A tryptophan sits on a loop of our target, offering a broad ring to pack against and a nitrogen that can donate a hydrogen bond. Around it lies a site made mostly of loops and rich in proline. The target is a ThuA-like domain-containing protein from Microbacteriaceae.

Here is its sequence: MSTQTTPRALVAVGTGRYADPWHPFARTGAAVADILRGDGFDVDVVPDVDRALAALVGVDLLVVAAGDPWWEGERIAPPAASVDGLAAALARGIGVLALHSAVASLRDHPEWAPAVGAVWLPGTSFHPAAGVTRIRTEADWGEDFDVQDERYCRLQPIGRSTPVAWHEGDEAGTGPEPAAWVREHGAARIAVDVLGHDERSYEPEGHRALVRRLARWTVERGAS

And here is our starting minibinder: GLSYEELAEREVRRLSEIADSPDFSDEEVRDYYQAFAILIDLYFPGDPELAEQYKARLREIASR

Structure prediction before any mutation:
Amino acid sequence: MSTQTTPRALVAVGTGRYADPWHPFARTGAAVADILRGDGFDVDVVPDVDRALAALVGVDLLVVAAGDPWWEGERIAPPAASVDGLAAALARGIGVLALHSAVASLRDHPEWAPAVGAVWLPGTSFHPAAGVTRIRTEADWGEDFDVQDERYCRLQPIGRSTPVAWHEGDEAGTGPEPAAWVREHGAARIAVDVLGHDERSYEPEGHRALVRRLARWTVERGAS
Amino acid sequence: GLSYEELAEREVRRLSEIADSPDFSDEEVRDYYQAFAILIDLYFPGDPELAEQYKARLREIASR
């Protein structure tokens, strides 16, 4: 039986311990929510990562726009319900779309780094100053575009991922590195898009299309 | 909330659950081990001996 129902997405927006001074998570979360609603998702925006992670029952796609909870050095203990909620959702095969600094977030969740397939390593990972950069996409994932954003460099990979978009290198950073990738993690389909520093990232139609394609991939069953 | 020692204990338990589950391949167990070992170092930046104790436990589980 076909299960062509409206997919439900929950956008977890970094506030409190998941906020930082560099990223307007409320605005980037809203931008992605609008993109997904335009693609037929039923979207809730939750401005509290811990509350969002405790509320994943019945959610088809978790979107995370959140900062590193350790950026000031203080490591506030996470609620058990948040940690358990994410673990349970991943075990049942939730889709995940991690945006930008989310790859450096949720360090206080044992399941997060293995799910997203990368870790931001202090002292190794970096980004040049934000600016306009060229994104090359794999043929099945969209068209190339220019975007105002940061280029994340030298993330530590964990396991195997399939890159689907790449930023071009420049003299200030490294050569080309993945800007987006997908992976299957147990029953879950995980997409990561390291673009999204602020809402300008979502102005190019090419990036909006990539976000839609990534989100749709995370909720597709293996039918062809 | 959970302390970093409690989070480390959850990592050890989770890796044990994954290693014992027929739903995870040996390769996936190694991926989880790598991720958890990296996180342990980040949990305890001023205490490499404690970090190594947790990593030794993780390593033992991943090698079963």

Every structure and binding change we discuss is a computer's prediction, with no experiment behind it. The binder has 64 residues and carries all the mutations, so any higher residue number belongs to the target.

At the start, the binder's first helix reaches Trp70, Asp84, Pro110 and Glu111, while its second runs from Arg160 across Ile158 and Pro114 back to Trp70. We compare each trial with the parent, the best design up to that point.

## Trial 1: F36H

F36H brings a large predicted loss. Phe36, on the second helix, packs against Pro114, and with histidine the binder finds no reliable pose. A smaller, more polar ring probably makes a poor partner for proline's hydrocarbon surface.

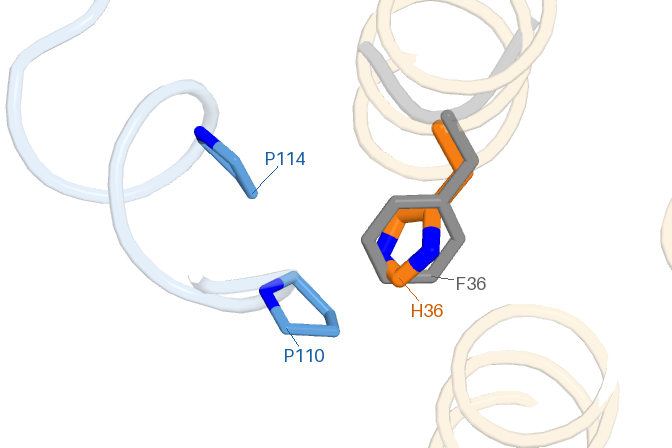
F36H overlaid on the parent's pose near Pro110 and Pro114, with the old side chain gray, the new one orange and target residues blue. Each close-up shows one of several predicted models, with close polar atoms joined by dashes; a bond that most other predictions lack is treated as absent in the text.

## Trial 2: L2Q+E27P

With L2Q+E27P, predicted binding falls steeply. In the parent, loop residue Leu2 touches Ala80 and Val83, and Glu27 forms a salt bridge with Arg160. The variant has no dependable placement. Glutamine is more polar than leucine, and proline removes a charge and can strain a helix, so either could be responsible.

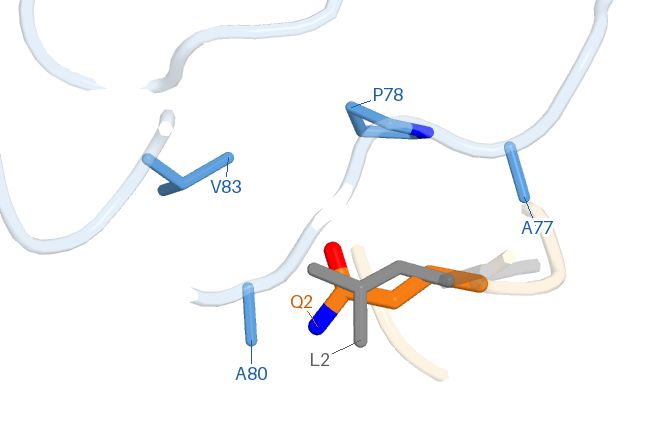
L2Q overlaid on the parent's pose beside Pro78, Ala80 and Val83.

## Trial 3: E11P+A35G

E11P+A35G leaves predicted binding about level, and we keep the parent. Proline rests on Pro110 as Glu11 does, while glycine gives up nearly all of Ala35's contact with Ile158. Small gains and losses elsewhere may cancel.

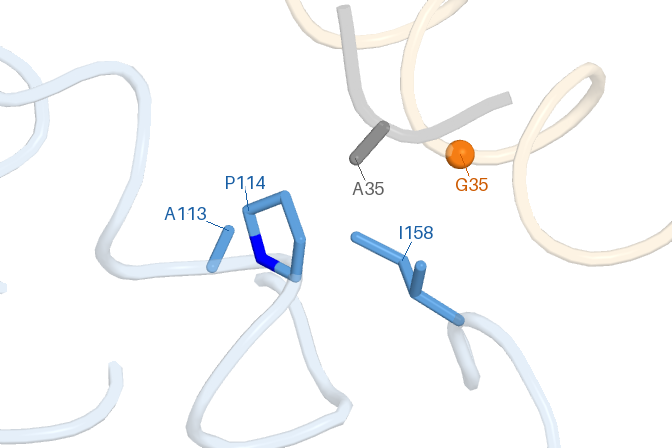
A35G with Ala113, Pro114 and Ile158.

## Trial 4: A35G

A35G alone gives a large predicted loss. Without the methyl group that meets Ile158, the binding mode becomes uncertain, perhaps also because glycine loosens helices. E11P apparently offsets this in the previous trial, though the contacts don't show how.

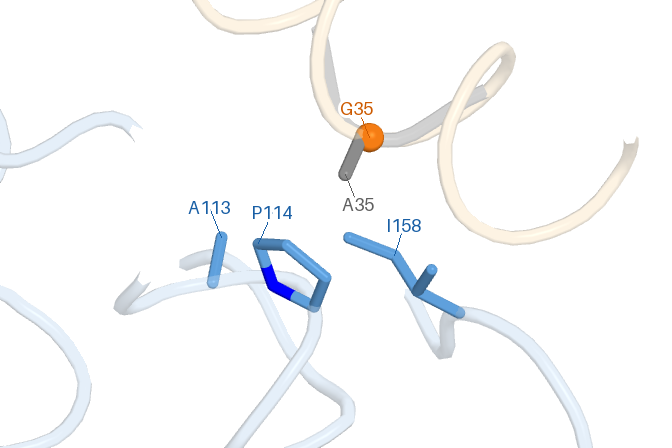
A35G overlaid on the parent's pose near Ala113, Pro114 and Ile158.

## Trial 5: I38M

I38M is a predicted loss. Methionine keeps Ile38's contacts with Val119 and Leu121 and adds Gln156 and Ile158. Touching more is not enough here, possibly because the flexible chain costs more to hold still.

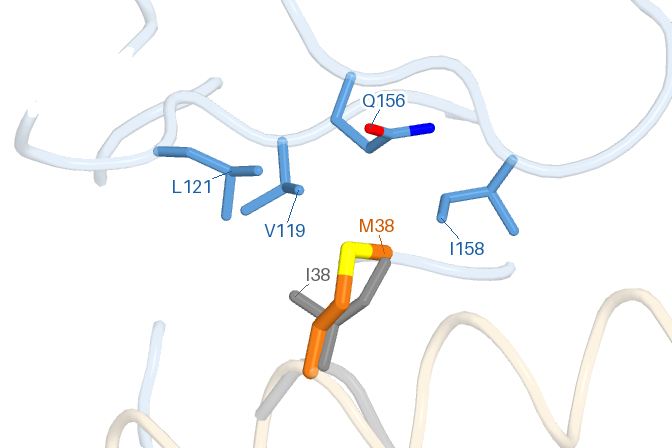
I38M among Val119, Leu121, Gln156 and Ile158.

## Trial 6: L2F+E27M

For L2F+E27M, the predicted loss is severe. No convincing complex forms once a ring replaces the leucine by Val83 and a neutral chain replaces the glutamate by Arg160. Both trials at these positions remove that salt bridge, but both also change Leu2, so we cannot assign the blame.

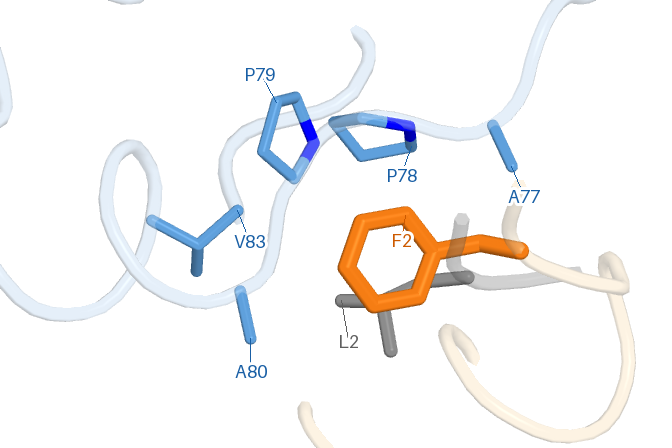
L2F overlaid on the parent's pose beside Pro78, Ala80 and Val83.

## Trial 7: Q34E

Q34E yields a predicted gain and becomes the parent. Gln34, on the second helix, has no consistent partner, whereas glutamate hydrogen-bonds to the backbone of Gly159. A carboxylate is a strong acceptor, which may suit this loop. Asp31 also gains a salt bridge with Arg183, while Leu2 and Leu7 lose contacts with Pro78.

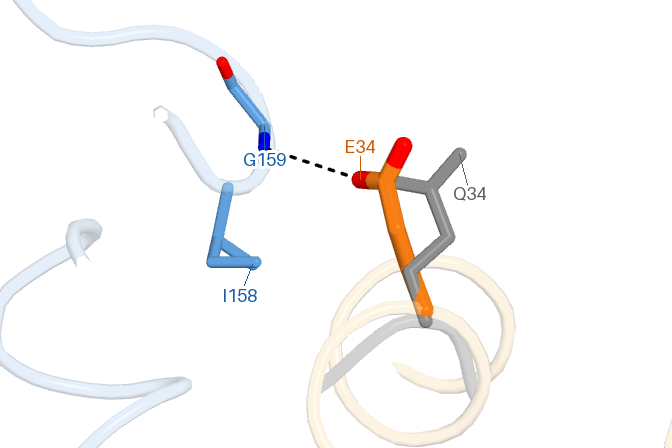
Q34E beside Ile158 and Gly159.

## Trial 8: E28R

Predicted binding drops sharply with E28R. Glu28, early in the second helix, hydrogen-bonds to the backbone of Gly186, and arginine leaves the pose unresolved. A positive charge may be unwelcome near the target's Arg183.

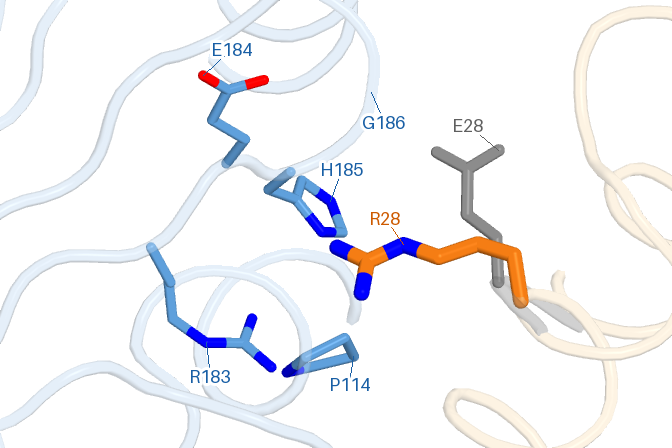
E28R overlaid on the parent's pose near Arg183, His185 and Gly186.

## Trial 9: F36Y

F36Y produces a large predicted loss. In this parent Phe36 lies against Pro110, but the tyrosine variant docks differently, with its ring on Ile158. Together with the histidine result, this suggests that the position wants a wholly nonpolar ring.

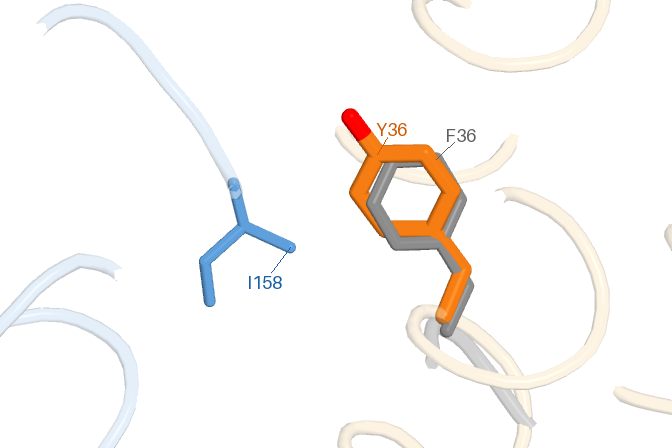
F36Y with Ile158, the parent overlaid on the variant's pose.

## Trial 10: E28R+L42M

E28R+L42M also loses heavily in predicted binding. The binder takes another pose, with Arg28 close to the like-charged Arg154. Position 42, at the end of the second helix, trades Pro122 for Arg107 and Ala113. Since E28R is very costly alone, we learn little about the methionine.

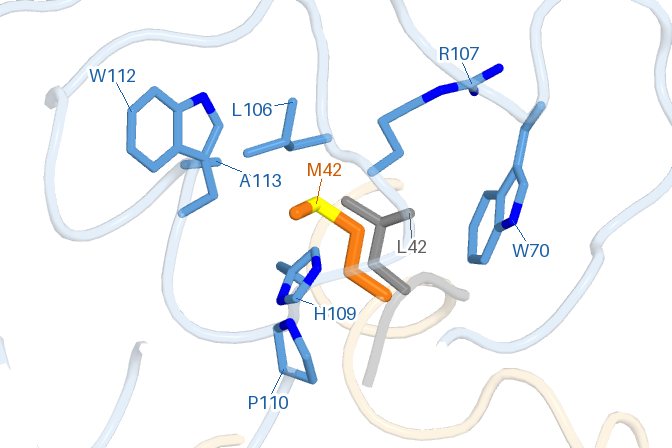
L42M near Trp70, Arg107 and Ala113, the parent overlaid on the variant's pose.

## Trial 11: Y32F+L42V

From Y32F+L42V we get a large predicted loss. Tyr32 packs on Pro114 and hydrogen-bonds to Glu111 and His185, while Leu42 touches Pro122. The variant cannot be placed with confidence. The missing hydroxyl and the shorter valine are both plausible causes.

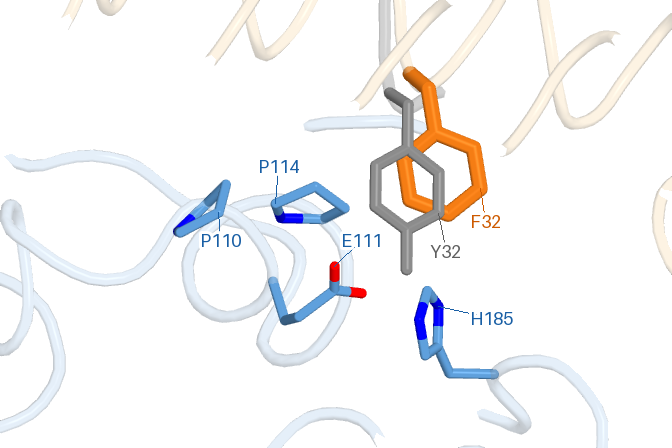
Y32F overlaid on the parent's pose among Glu111, Pro114 and His185.

## Trial 12: R14L

R14L leads to a predicted loss. Arg14, on the first helix, makes a salt bridge with Glu111. Leucine still touches that glutamate but cannot answer its charge, and new contacts from Leu42 to Trp70 and Arg75 evidently fall short of compensating.

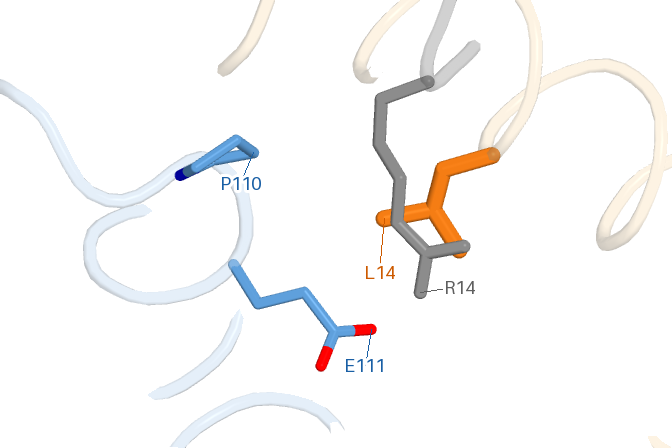
R14L beside Pro110 and Glu111.

## Trial 13: Y43V

The predicted loss from Y43V is large. Tyr43 packs against Trp70, and with valine no clear pose emerges. The short branched chain probably cannot reach the tryptophan's ring, and it also suits a helix less well.

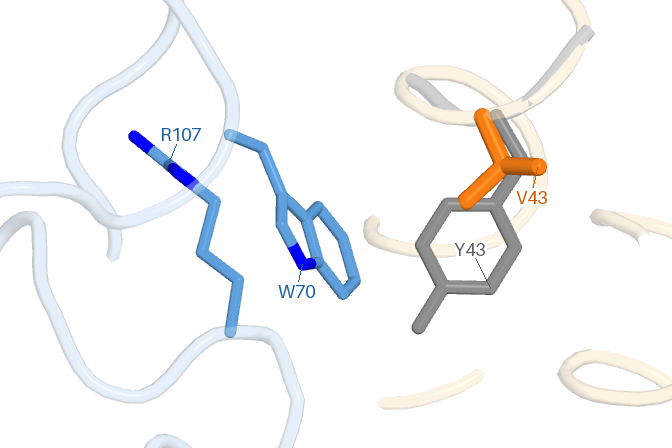
Y43V overlaid on the parent's pose near Trp70 and Arg107.

## Trial 14: R14I

R14I, like R14L, is a predicted loss. Isoleucine replaces the salt bridge to Glu111 with simple packing, and Tyr32 loses its hold on the same glutamate. Two nonpolar substitutions now point to the value of a positive charge here.

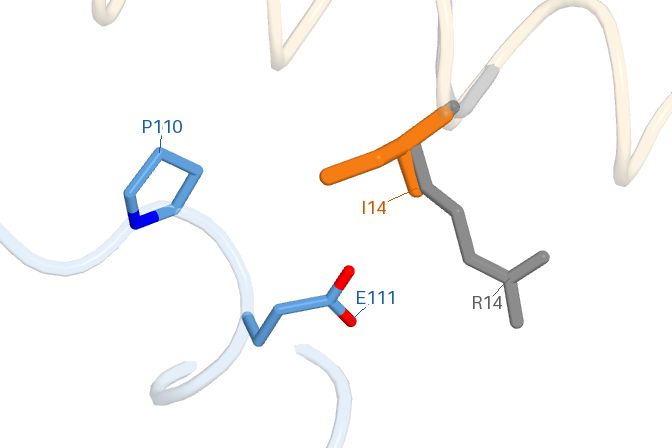
R14I beside Pro110 and Glu111, the parent overlaid on the variant's pose.

## Trial 15: L7W+L42M

L7W+L42M comes out as a major predicted loss. Leu7, on the first helix, touches Trp70 in this parent, whereas tryptophan meets Pro110 and Pro114 in a shifted pose. Met42 leaves Pro122 for Arg107 and Val119. The bulky ring may displace the binder, but the pair does not isolate it.

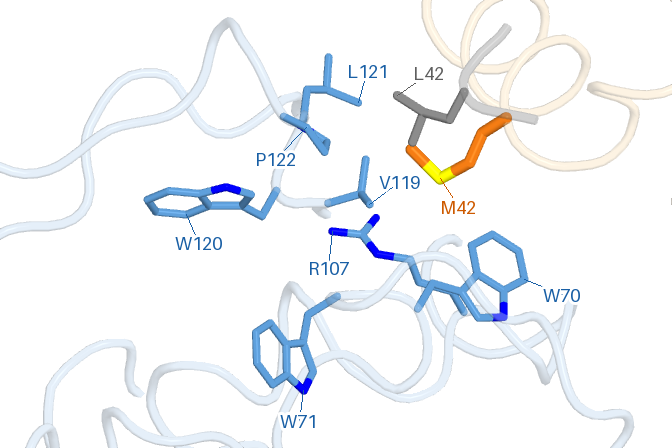
L42M among Trp70, Arg107, Val119 and Pro122.

## Trial 16: Y32N

Y32N causes a steep predicted loss. Tyr32 spans Glu111, Pro114 and His185, and with asparagine the docking is uncertain. Asparagine can hydrogen-bond, but it lacks the reach and the ring that probably let tyrosine serve all three.

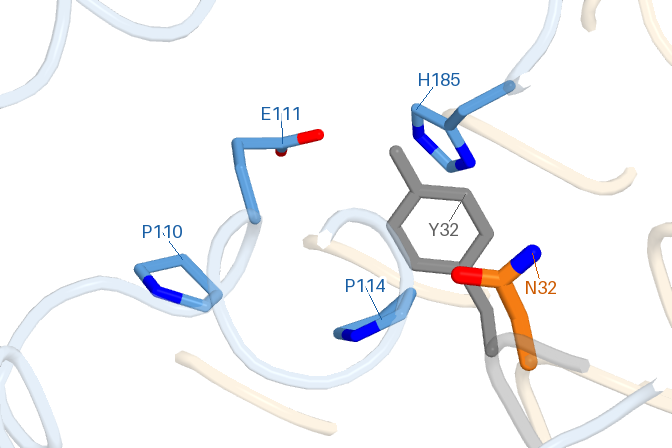
Y32N overlaid on the parent's pose among Glu111, Pro114 and His185.

## Trial 17: E28Y

With E28Y we see a predicted gain, and we carry it forward along with Q34E. Tyrosine exchanges the hydrogen bond to Gly186 for packing on His185 and Gly186, and Asp31 picks up a hydrogen bond to His185. So glutamate is dispensable here. A neutral ring seems to cover this surface without bringing arginine's unfavorable charge.

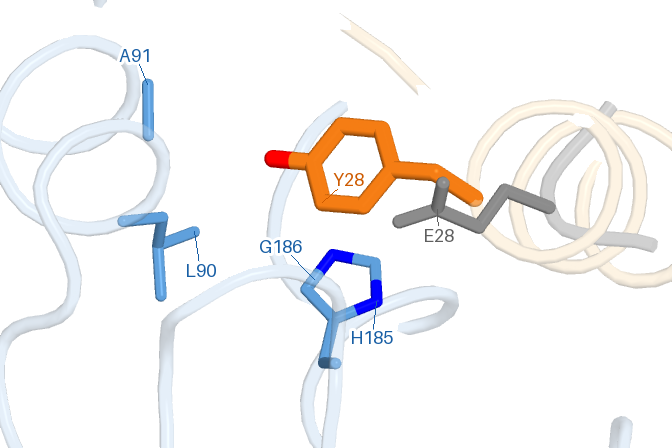
E28Y with Ala91, His185 and Gly186.

## Trial 18: E11M+L42M

E11M+L42M delivers a predicted gain, and both mutations stay. Glu11 has no steady contact in this parent, while methionine lays a nonpolar chain on Pro110. Position 42 moves from Leu121 and Pro122 to Trp70 and Arg107, with a backbone hydrogen bond to Arg75. The pose shifts, and Leu2 returns to Pro78, Ala80 and Val83. Neither mutation is tested alone, so the credit belongs to the pair.

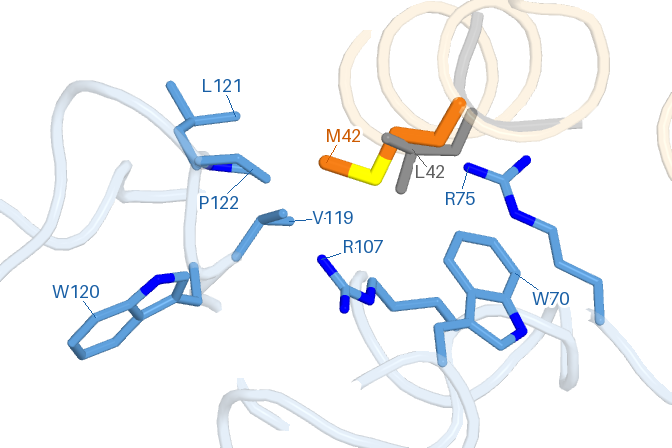
L42M among Trp70, Arg75, Arg107 and Pro122, the parent overlaid on the variant's pose.

## What the target wants

The best design overall carries E11M+E28Y+Q34E+L42M, with a confidently modelled interface and a large predicted gain over the start.

Its sequence is: GLSYEELAERMVRRLSEIADSPDFSDEYVRDYYEAFAILIDMYFPGDPELAEQYKARLREIASR

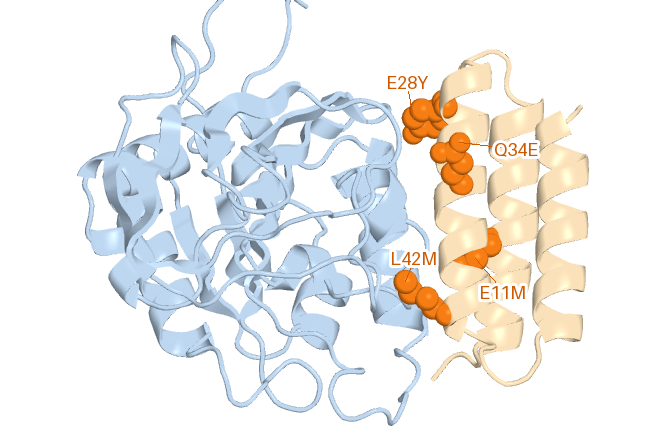
The final complex, with the target pale blue, the binder pale orange and the side chains that differ from the start as orange spheres.

The predictions favor aromatic rings along the binder's second helix: Tyr28 on His185 and Gly186, Tyr32 between Glu111 and His185, Phe36 on Pro110, and Tyr43 against Trp70. Between them, they favor a small Ala35 by Ile158, and isoleucine over methionine at 38. Methionines at 11 and 42 help as a pair.

Among charged residues, they favor Arg14 opposite Glu111, and glutamate at 34, although its bond to Gly159 is not a steady feature of the final model. Leu2, Leu7 and the salt bridge from Glu27 to Arg160 look worth keeping, on the weaker evidence of paired mutations.

The predictions argue against arginine at 28, a polar ring at 36, short side chains at 32 or 43, nonpolar replacements at 14, and glycine at 35 on its own.